Designing a nanobody against a GCN5-related N-acetyltransferase

This site on the GCN5-related N-acetyltransferase of Rhodoferax ferrireducens posed a problem of mixed chemistry. Methionine, leucine, valine and phenylalanine side chains lay alongside arginine, lysine and aspartate. A binder had to cover nonpolar surface while leaving nearby charges either solvated or paired.

Target sequence: MSLPNPHDAMQSLEQAIACGEVRLQKGRVDPTLWMTVDKPNGEMRLTYVRLEASKVVALVMAIACDPYESKPCFNLGYAVAEPCRRKGYAKEIVKSAIAEMKTGFGGAGIVEFYVEAIVGEDNLASIRVAEQVISTSFNSKPDGFTGVPIRQYLLRVAGDTVIHTPK

Starting nanobody (VHH): EVQLVESGGGLVQAGGSLRLSCAASGSDSSILGSRWYRQAPGKQRELVASITFFGGTKYVDSVKGRFTISRDNAENTLYLQMNSLKPEDTAVYYCWDQGFFADTDEYWGQGTQVTVSS

Predicted complex (target, then binder):
């Protein structure tokens, strides 16, 4: 599922936080990053946010999608609030979110997974972020609904993590 | 708050089979992984099998080939199919669920007794 209009998603999340409808937890790797998890339509969705003065200034949504190479795969959407654009927030939050996913999944024994970004070829800003923090290469495809060319950027995330022992 | 309730335990003769279930109820469903533990009288609780949200499984050597863990994510139900049961499998079996932040999101069931007679 793709990320909806970024401005609307940020405003909706801000309101949900203020109303207590969403509880945020601090990141394990980066305690200045906030996150929440839910399963809309049964698919796991991880949401990572940067807050400044109670405003969402950047977010990443990672939504579980079809496995890749028989491993879990997450489609990433990312957005930065308009006043905060061109300050490196998108690159920084995507990096931080992937590190948080690695740690959290690794603790549960999920030690290898993929993240993907699907970006329209006309979205130069998102292409630049994906090239810097996901992959320098991509697969080209037509979008099945619109026919507009898209790029699929894909990153394998793997490595040593500490498996959780129950208390 | 999530509550886990095991069922399916009981008395069975050696060589028999049982299927344990663990139903999760309450709010939230950010479960990353689930495990079955067992505790025999006078012994420490031990891991039996684990499964991740995405289907990866692991088993302790003593049950490999005899037990199968599975999970229905849509019904939030964890299963343990136990075949070729032996008297040494006699224990209270507990399910355990782990959320994304395992330090703060872990839950135990109350346990179900499995007794295997010789």
């Amino acid at each position: 599922m793709s990320l909806p209009n970024p401005h609307d998603a940020m405003q909706s999340l801000e309101q949900a936080i203020a109303c207590g409808e969403v509880r945020l937890q601090k990141g394990r790797v980066d305690p200045t990053l906030w996150m929440t998890v839910d399963k809309p339509n049964g698919e796991m969705r991880l949401t990572y946010v940067r807050l400044e003065a109670s405003k969402v200034v950047a977010l990443v949504m990672a939504i579980a999608c079809d496995p890749y190479e028989s491993k879990p795969c997450f489609n990433l959407g990312y957005a930065v609030a308009e006043p905060c654009r061109r300050k490196g927030y998108a690159k920084e939050i995507v990096k931080s979110a992937i590190a948080e996913m690695k740690t959290g999944f690794g603790g549960a024994g999920i030690v290898e997974f993929y993240v993907e970004a699907i970006v329209g070829e006309d979205n130069l800003a998102s292409i630049r972020v994906a090239e810097q923090v996901i992959s320098t290469s991509f697969n080209s495809k037509p979008d099945g609904f619109t026919g507009v060319p898209i790029r699929q950027y894909l990153l394998r995330v793997a490595g040593d993590t500490v498996i959780h022992t129950p208390k | 708050e999530v509550q886990l309730v095991e069922s399916g335990g009981g008395l069975v003769q050696a060589g028999g089979s049982l299927r344990l279930s663990c139903a999760a109820s309450g709010s939230d469903s950010s479960i990353l992984g689930s495990r079955w533990y067992r505790q025999a009288p006078g012994k420490q609780r031990e891991l039996v099998a684990s499964i991740t949200f995405f289907g990866g499984t692991k088993y302790v050597d003593s049950v490999k080939g005899r037990f199968t863990i599975s999970r229905d994510n849509a019904e939030n139900t964890l299963y343990l199919q136990m075949n070729s049961l032996k008297p040494e499998d006699t224990a209270v079996y507990y399910c355990w669920d782990q959320g994304f932040f395992a330090d703060t999101d872990e839950y135990w069931g109350q346990g179900t007794q499995v007794t295997v007679s010789s």

All structures and outcomes here were computed rather than measured, so read every effect on binding as a prediction. Numbering is sequential along each chain and follows no antibody scheme.

In the starting model, the binder's CDR1 placed Leu32 against target Met44, Phe105 and Ala108, and its CDR2 placed Phe54 against target Pro72, Phe74 and Ile110. In CDR3, Phe100 met target Met35, Leu46, Gly104 and Phe105, while Phe101 met target Gln25 and Met35. Several other binder residues touched the target's C-terminal tail. In each round, a script applied edits to the best design so far, called the template. Edits always refer to the binder.

1. Ser30His/Phe54Leu/Phe100Tyr came out far behind in the prediction and was discarded. Ser30 had only grazed target Val37, but both phenylalanines had occupied nonpolar patches. Removing one ring and adding a hydroxyl to the other may have spoiled their fit, although the variant gave no reliable pose in which to check this.

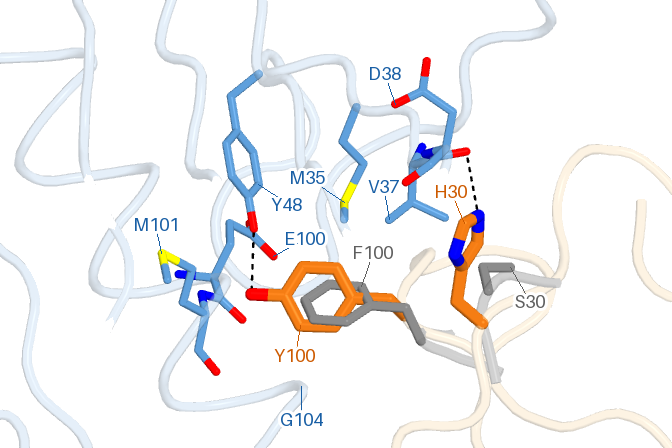
Phe100Tyr and Ser30His near target Met35, Val37, Asp38 and Tyr48, with old side chains in gray, new ones in orange and target residues in blue. These views use one predicted model apiece and draw its polar contacts as dashes; the text counts only contacts that most of the models share.

2. Leu32Ile/Thr104Asp was predicted to strengthen binding and became the template. Ile32 kept the leucine's partners. In CDR3, Thr104 had made no lasting contact, whereas Asp104 formed a salt bridge with target Arg23. Binder Asp105 also paired with target Arg28, binder Ala102 settled against that arginine, and binder Gln98 hydrogen-bonded to the backbone of target Gly107. Charge complementarity was a plausible cause, though neither edit was tested alone.

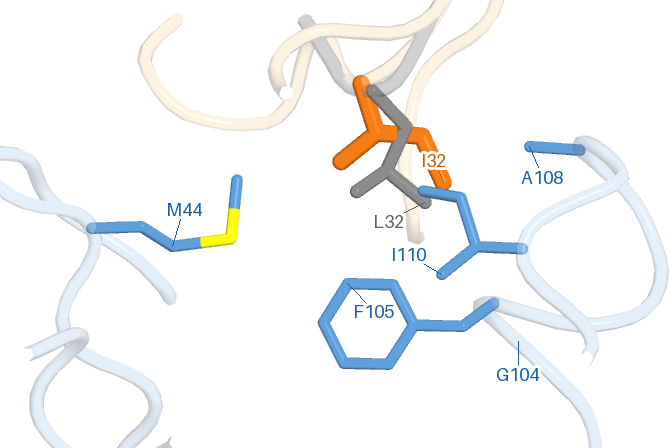
Leu32Ile beside target Met44, Phe105, Ala108 and Ile110.

3. Gly99Arg/Phe101Leu/Glu106Pro left predicted binding about level, so the template stayed. Within CDR3, Arg99 only brushed target Arg28, as the glycine had. Leu101 retained target Gln25, Met35 and Val37 but gave up Thr36, and Pro106 lost the glutamate's contacts with target Pro166 and Lys167. Unless the effects cancelled, neither a ring at 101 nor these tail contacts mattered much.

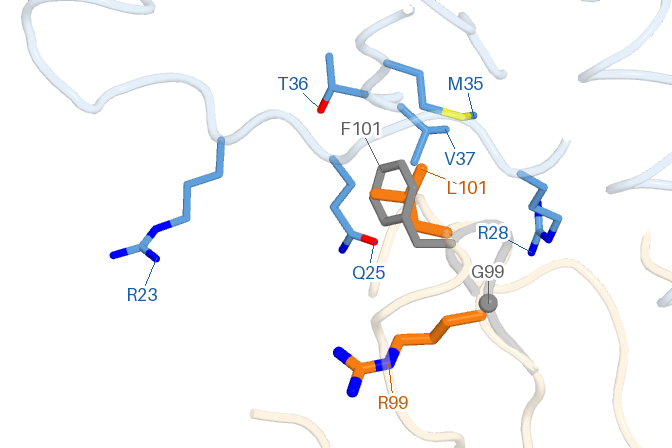
Phe101Leu and Gly99Arg with target Gln25, Arg28, Met35, Thr36 and Val37.

4. With Ile31Glu/Trp96Leu/Phe100Ser, the modelled interface deteriorated sharply, and the edits were dropped. Ile31 had scarcely reached target Lys39 and Met44, while Trp96 had rested on target His164 and Pro166. Phe100 had combined its nonpolar contacts with a backbone hydrogen bond to target Arg28. No dependable pose emerged, but serine was probably too small and polar to replace that ring, and the other edits may have added to the loss.

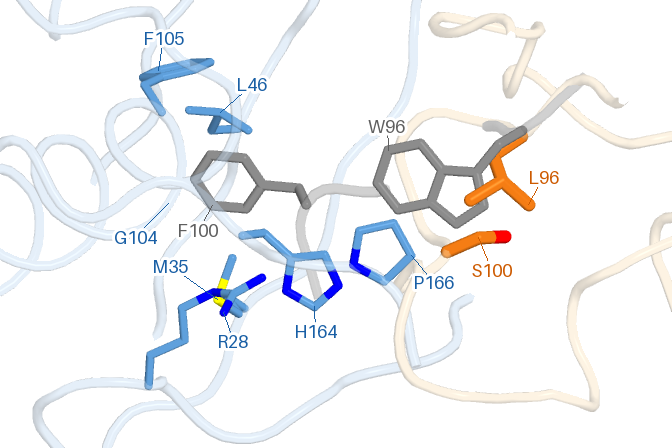
Phe100Ser and Trp96Leu overlaid on the template's pose, with target Met35, Leu46, Phe105, His164 and Pro166.

5. Ser30Ile/Gly33Leu/Phe101Leu was expected to enhance affinity greatly and was adopted as the template. Where serine had hardly touched the target, Ile30 lay against its Val37, Asp38 and Lys39. Leu33 reached target Ala108 from a position that had lacked a steady partner, and Leu101 behaved as in round 3. Binder Ile32 traded target Met44 for Ile110, and the backbone of binder Asn73 gained a hydrogen bond to target Lys39. Burying more nonpolar surface through CDR1 probably helped, but the gain belonged to the three edits together.

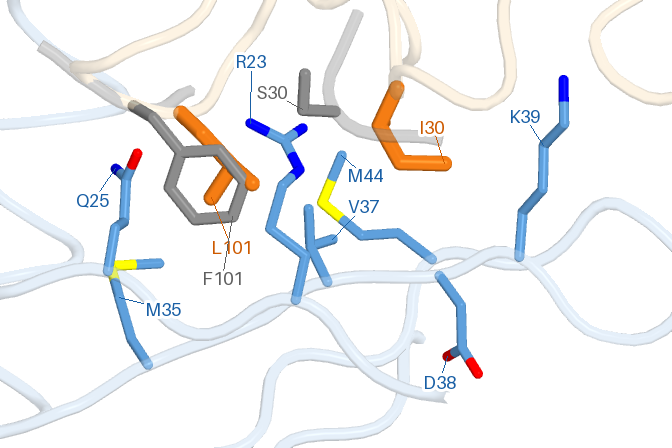
Phe101Leu and Ser30Ile with target Gln25, Met35, Val37, Asp38 and Lys39.

6. Ile30Ser/Leu33Asn/Leu101Gly was predicted to impair binding severely and was not kept. The variant could not be placed with confidence. It had exchanged three aliphatic side chains for polar groups or none at all, which presumably left target Met35, Val37 and Ala108 less well covered.

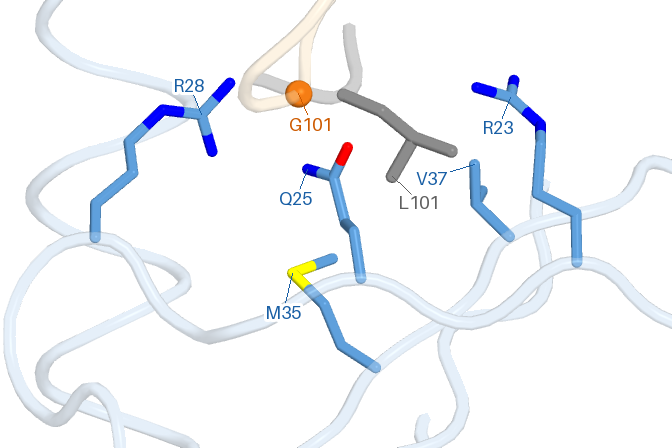
Leu101Gly superimposed on the template's pose, near target Gln25, Met35 and Val37.

7. Thr52Ile/Phe100Tyr fell far behind in the prediction, leaving the template unchanged. In CDR2, Ile52 touched target Ile110 just as threonine had. Tyr100 kept the backbone bond to target Arg28 and added a hydrogen bond to target Tyr48, but lost target Met35. Binder Glu106 also let go of the target's tail. A hydroxyl must shed water to enter a nonpolar pocket, and the new bond may not have repaid that cost, though Ile52 could also have contributed.

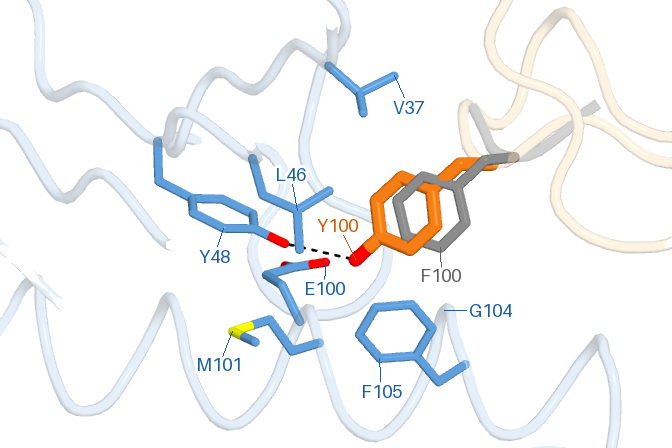
Phe100Tyr among target Val37, Leu46, Tyr48 and Phe105.

8. Leu33Val/Phe54Tyr/Phe100Val was expected to reduce affinity substantially and was set aside. Val33 kept target Ala108 and added Ile110. Tyr54, however, touched only target Lys71 and Pro72, abandoning Met44, Phe74, Phe105 and Ile110. Val100 lost target Met35, Gly104 and the backbone bond to Arg28, and hydrogen bonds to target Lys39 and His164 disappeared elsewhere. Added polarity at 54 and reduced bulk at 100 were both likely liabilities.

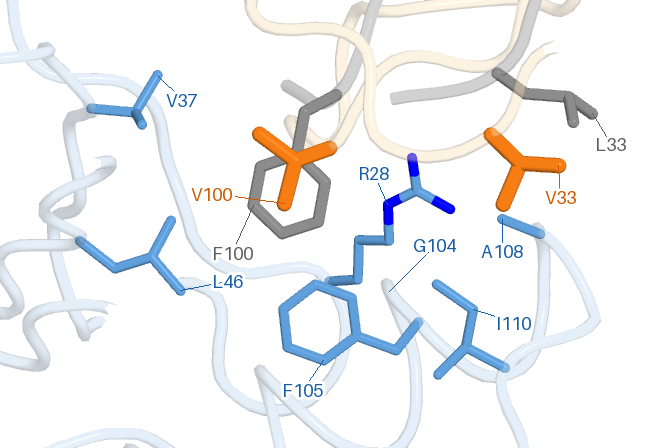
Phe100Val and Leu33Val with target Val37, Leu46, Phe105, Ala108 and Ile110.

9. Ile32Pro/Phe100Ile was predicted to weaken binding greatly, so the template stood. Pro32 held target Ala108 but lost Phe105 and Ile110. Ile100 preserved the backbone bond and its contacts with target Val37 and Phe105, yet no longer reached Met35, Leu46 or Gly104. This suggested that position 100 needed the ring's length and shape as well as its hydrophobicity, although proline may also have distorted CDR1.

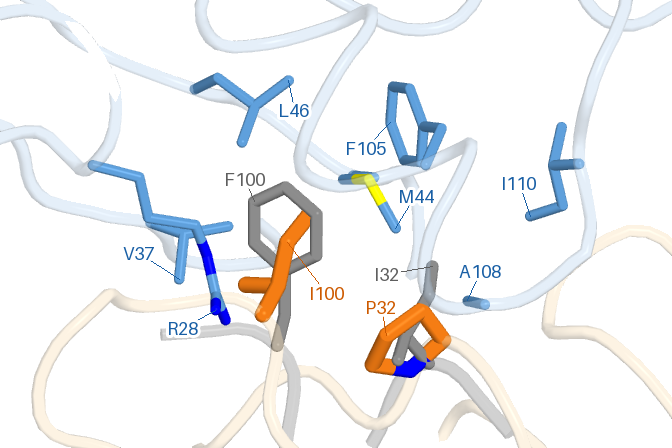
Phe100Ile and Ile32Pro near target Val37, Leu46, Phe105, Ala108 and Ile110.

10. With Ile30Val/Phe53Met/Ala102Leu, the modelled interface improved, and this variant became the template. Val30 kept the isoleucine's partners and added target Met44, while Met53 in CDR2 retained Met44 and released target Lys39. Leu102 preserved the alanine's backbone hydrogen bond to target Gln25 and its contact with Arg28, and now also leaned on Gln25. Elsewhere, binder Phe100 gained target Met44 and binder Leu101 gained target Arg23, although binder Ile32 was left touching only target Ala108. The benefit seemed to come from repacking across the loops and could not be assigned to one edit.

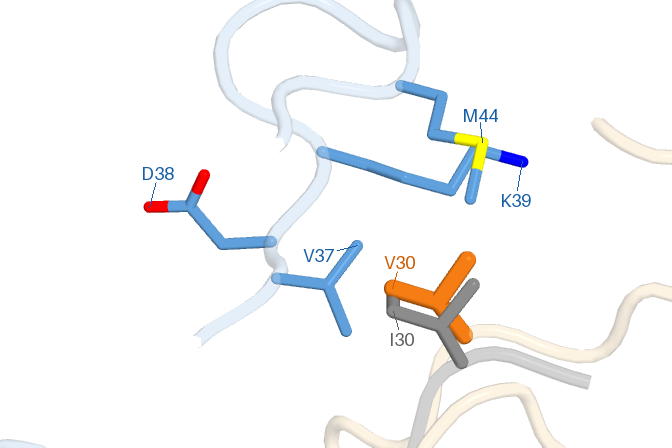
Ile30Val beside target Val37, Asp38, Lys39 and Met44.

11. Ile32Val/Phe100His/Asp104Gln came out far behind the new template in the prediction and was rejected. No trustworthy pose was available to explain why. Histidine offered a smaller, more polar ring to the pocket around target Leu46, and glutamine lacked the charge that had paired with target Arg23. Either could have hurt, as could shortening the side chain next to target Ala108.

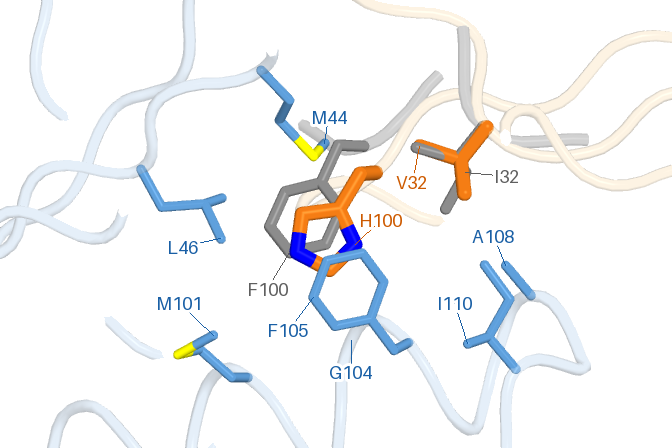
Phe100His and Ile32Val with target Met44, Leu46, Phe105 and Ala108.

12. For Ile32Trp/Phe54Met/Asp104Asn, the prediction was much weaker binding, and the template was retained. The binder's placement was uncertain. Tryptophan may have been too bulky beside target Ala108, and flexible methionine may have been a poor substitute for the ring against target Pro72, Phe74, Phe105 and Ile110. Asparagine resembled aspartate in shape but could not form its salt bridge.

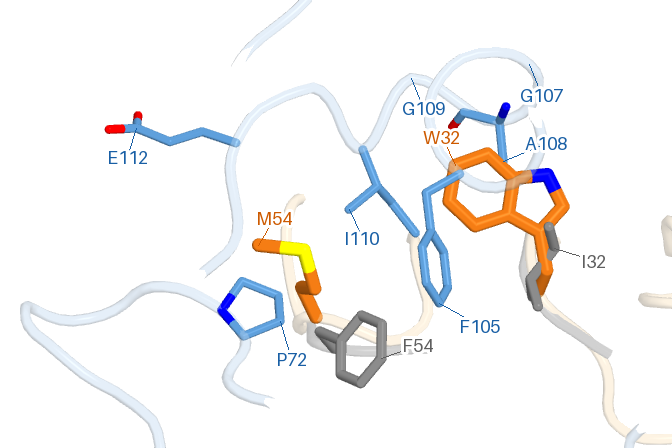
Phe54Met and Ile32Trp overlaid on the template's pose, with target Pro72, Phe105, Ala108 and Ile110.

13. Val30Ser/Leu102Ala/Asp105Glu was expected to reduce affinity sharply and went no further. The first two edits shrank side chains that had covered the target's Val37 and Gln25 regions, respectively, while Asp105 had no stable partner in this template. Lost packing was a reasonable guess, but earlier templates had tolerated both Ser30 and Ala102. With no reliable new pose, the contacts did not explain the size of the drop.

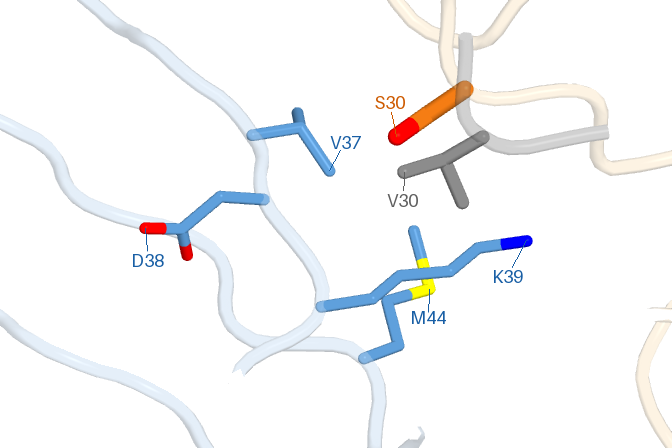
Val30Ser near target Val37, Asp38, Lys39 and Met44.

14. The edits Val30Thr/Arg35Leu/Thr52Pro made the modelled interface deteriorate badly and were discarded. No convincing pose was found. Threonine replaced one of the methyls of Val30 with a hydroxyl, and proline restricted the backbone at a position that had touched target Ile110. Binder Arg35 had no steady target contact by then, so any effect of replacing it may have arisen within the nanobody.

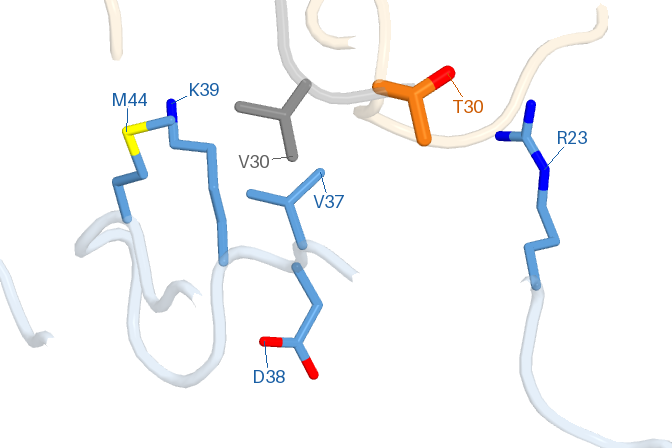
Val30Thr superimposed on the template's pose, beside target Val37, Asp38, Lys39 and Met44.

15. Leu33Pro/Phe100Asn/Asp104Ser was predicted to impair binding heavily, and the template remained. These edits removed the leucine on target Ala108, the ring among target Met35, Leu46 and Phe105, and the charge facing target Arg23. Any of those losses could have mattered, and the pose was too uncertain to show what replaced them.

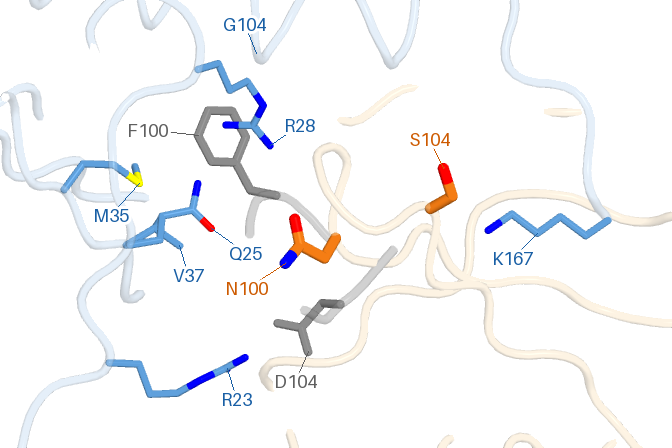
Phe100Asn and Asp104Ser with target Arg23, Arg28, Met35 and Val37.

16. Val30Asp/Phe100Tyr finished far behind in the prediction and was not carried forward. Asp30 kept only target Val37, losing Asp38, Lys39 and Met44, perhaps because its carboxylate was costly to bury and was repelled by target Asp38. Tyr100 again hydrogen-bonded to target Tyr48 and lost Met35, this time along with Met44. As in round 7, an extra hydrogen bond was no guarantee of a better design.

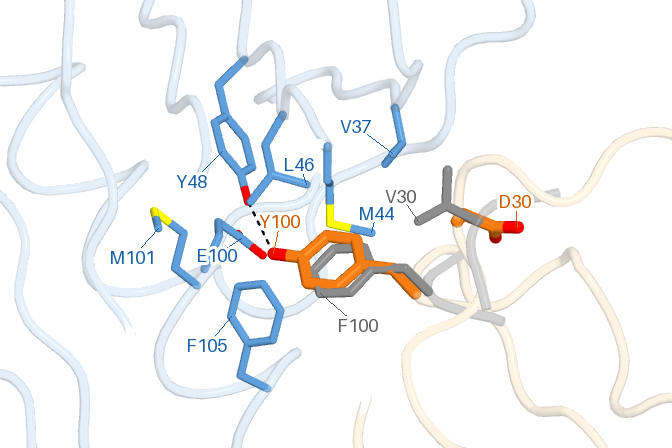
Phe100Tyr and Val30Asp among target Val37, Met44, Leu46, Tyr48 and Phe105.

17. Leu33Asn/Met53Phe/Leu101Gly was predicted to weaken binding drastically and was dropped. It yielded no credible pose. Phe53 had been present in earlier templates, so suspicion fell on the two edits shared with round 6. Asparagine put a polar group where leucine had met target Ala108. Glycine removed the side chain that had spanned target Arg23, Gln25, Met35 and Val37, and may have loosened CDR3.

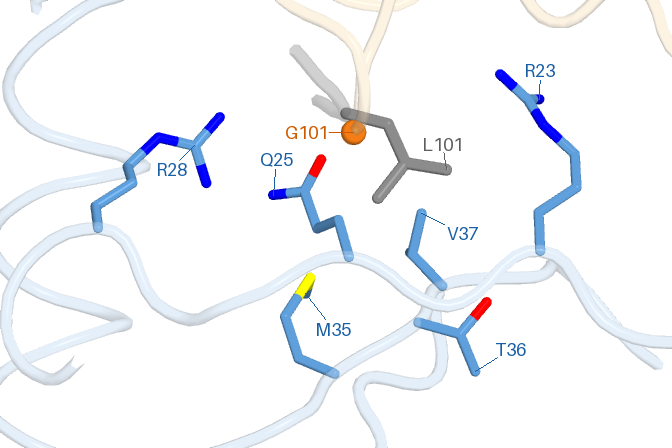
Leu101Gly overlaid on the template's pose, with target Arg23, Gln25, Met35 and Val37.

The best design overall was the template from round 10, which came out far ahead of the starting nanobody in the prediction and had a confidently modelled interface. Relative to the start, it carried Ser30Val/Leu32Ile/Gly33Leu/Phe53Met/Phe101Leu/Ala102Leu/Thr104Asp.

Final sequence: EVQLVESGGGLVQAGGSLRLSCAASGSDSVIILSRWYRQAPGKQRELVASITMFGGTKYVDSVKGRFTISRDNAENTLYLQMNSLKPEDTAVYYCWDQGFLLDDDEYWGQGTQVTVSS

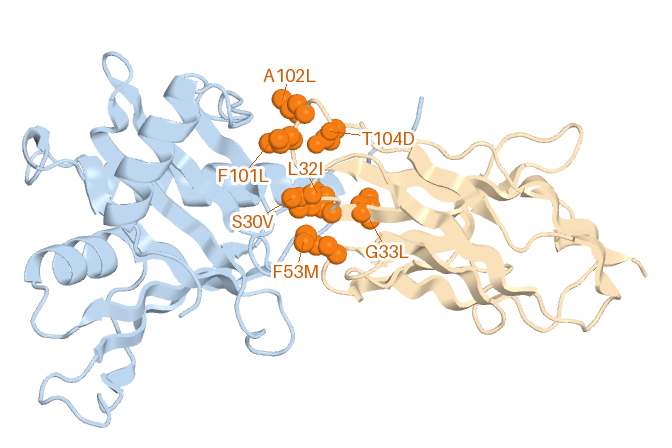
The whole final complex, with the target in pale blue, the binder in pale orange and side chains that differ from the start as orange spheres.

For this target, the predictions favored a largely nonpolar interface built around two binder phenylalanines. Phe100 sat among target Met35, Met44, Leu46, Gly104 and Phe105, with its backbone bonded to Arg28, and Phe54 covered target Pro72, Phe74, Phe105 and Ile110. Every variant that replaced either ring fared far worse, although each also carried other edits.

Around those rings, the models favored medium-sized hydrophobic side chains: valine or isoleucine at binder position 30 against target Val37, Ile32 and Leu33 against target Ala108, and Leu102 along target Gln25 and Arg28. Binder position 101 accepted leucine or phenylalanine, and position 53 accepted methionine or phenylalanine. At the charged edge, the preferred designs paired binder Asp104 with target Arg23, while contacts with the target's tail appeared less important.

The predictions argued against combinations that put polar residues at binder positions 30 or 33, glycine at 101, a neutral residue in place of Asp104, or proline at 32, 33 or 52. They also gave no support to treating tyrosine as a safe replacement for either Phe54 or Phe100, even where its hydroxyl found a hydrogen-bond partner.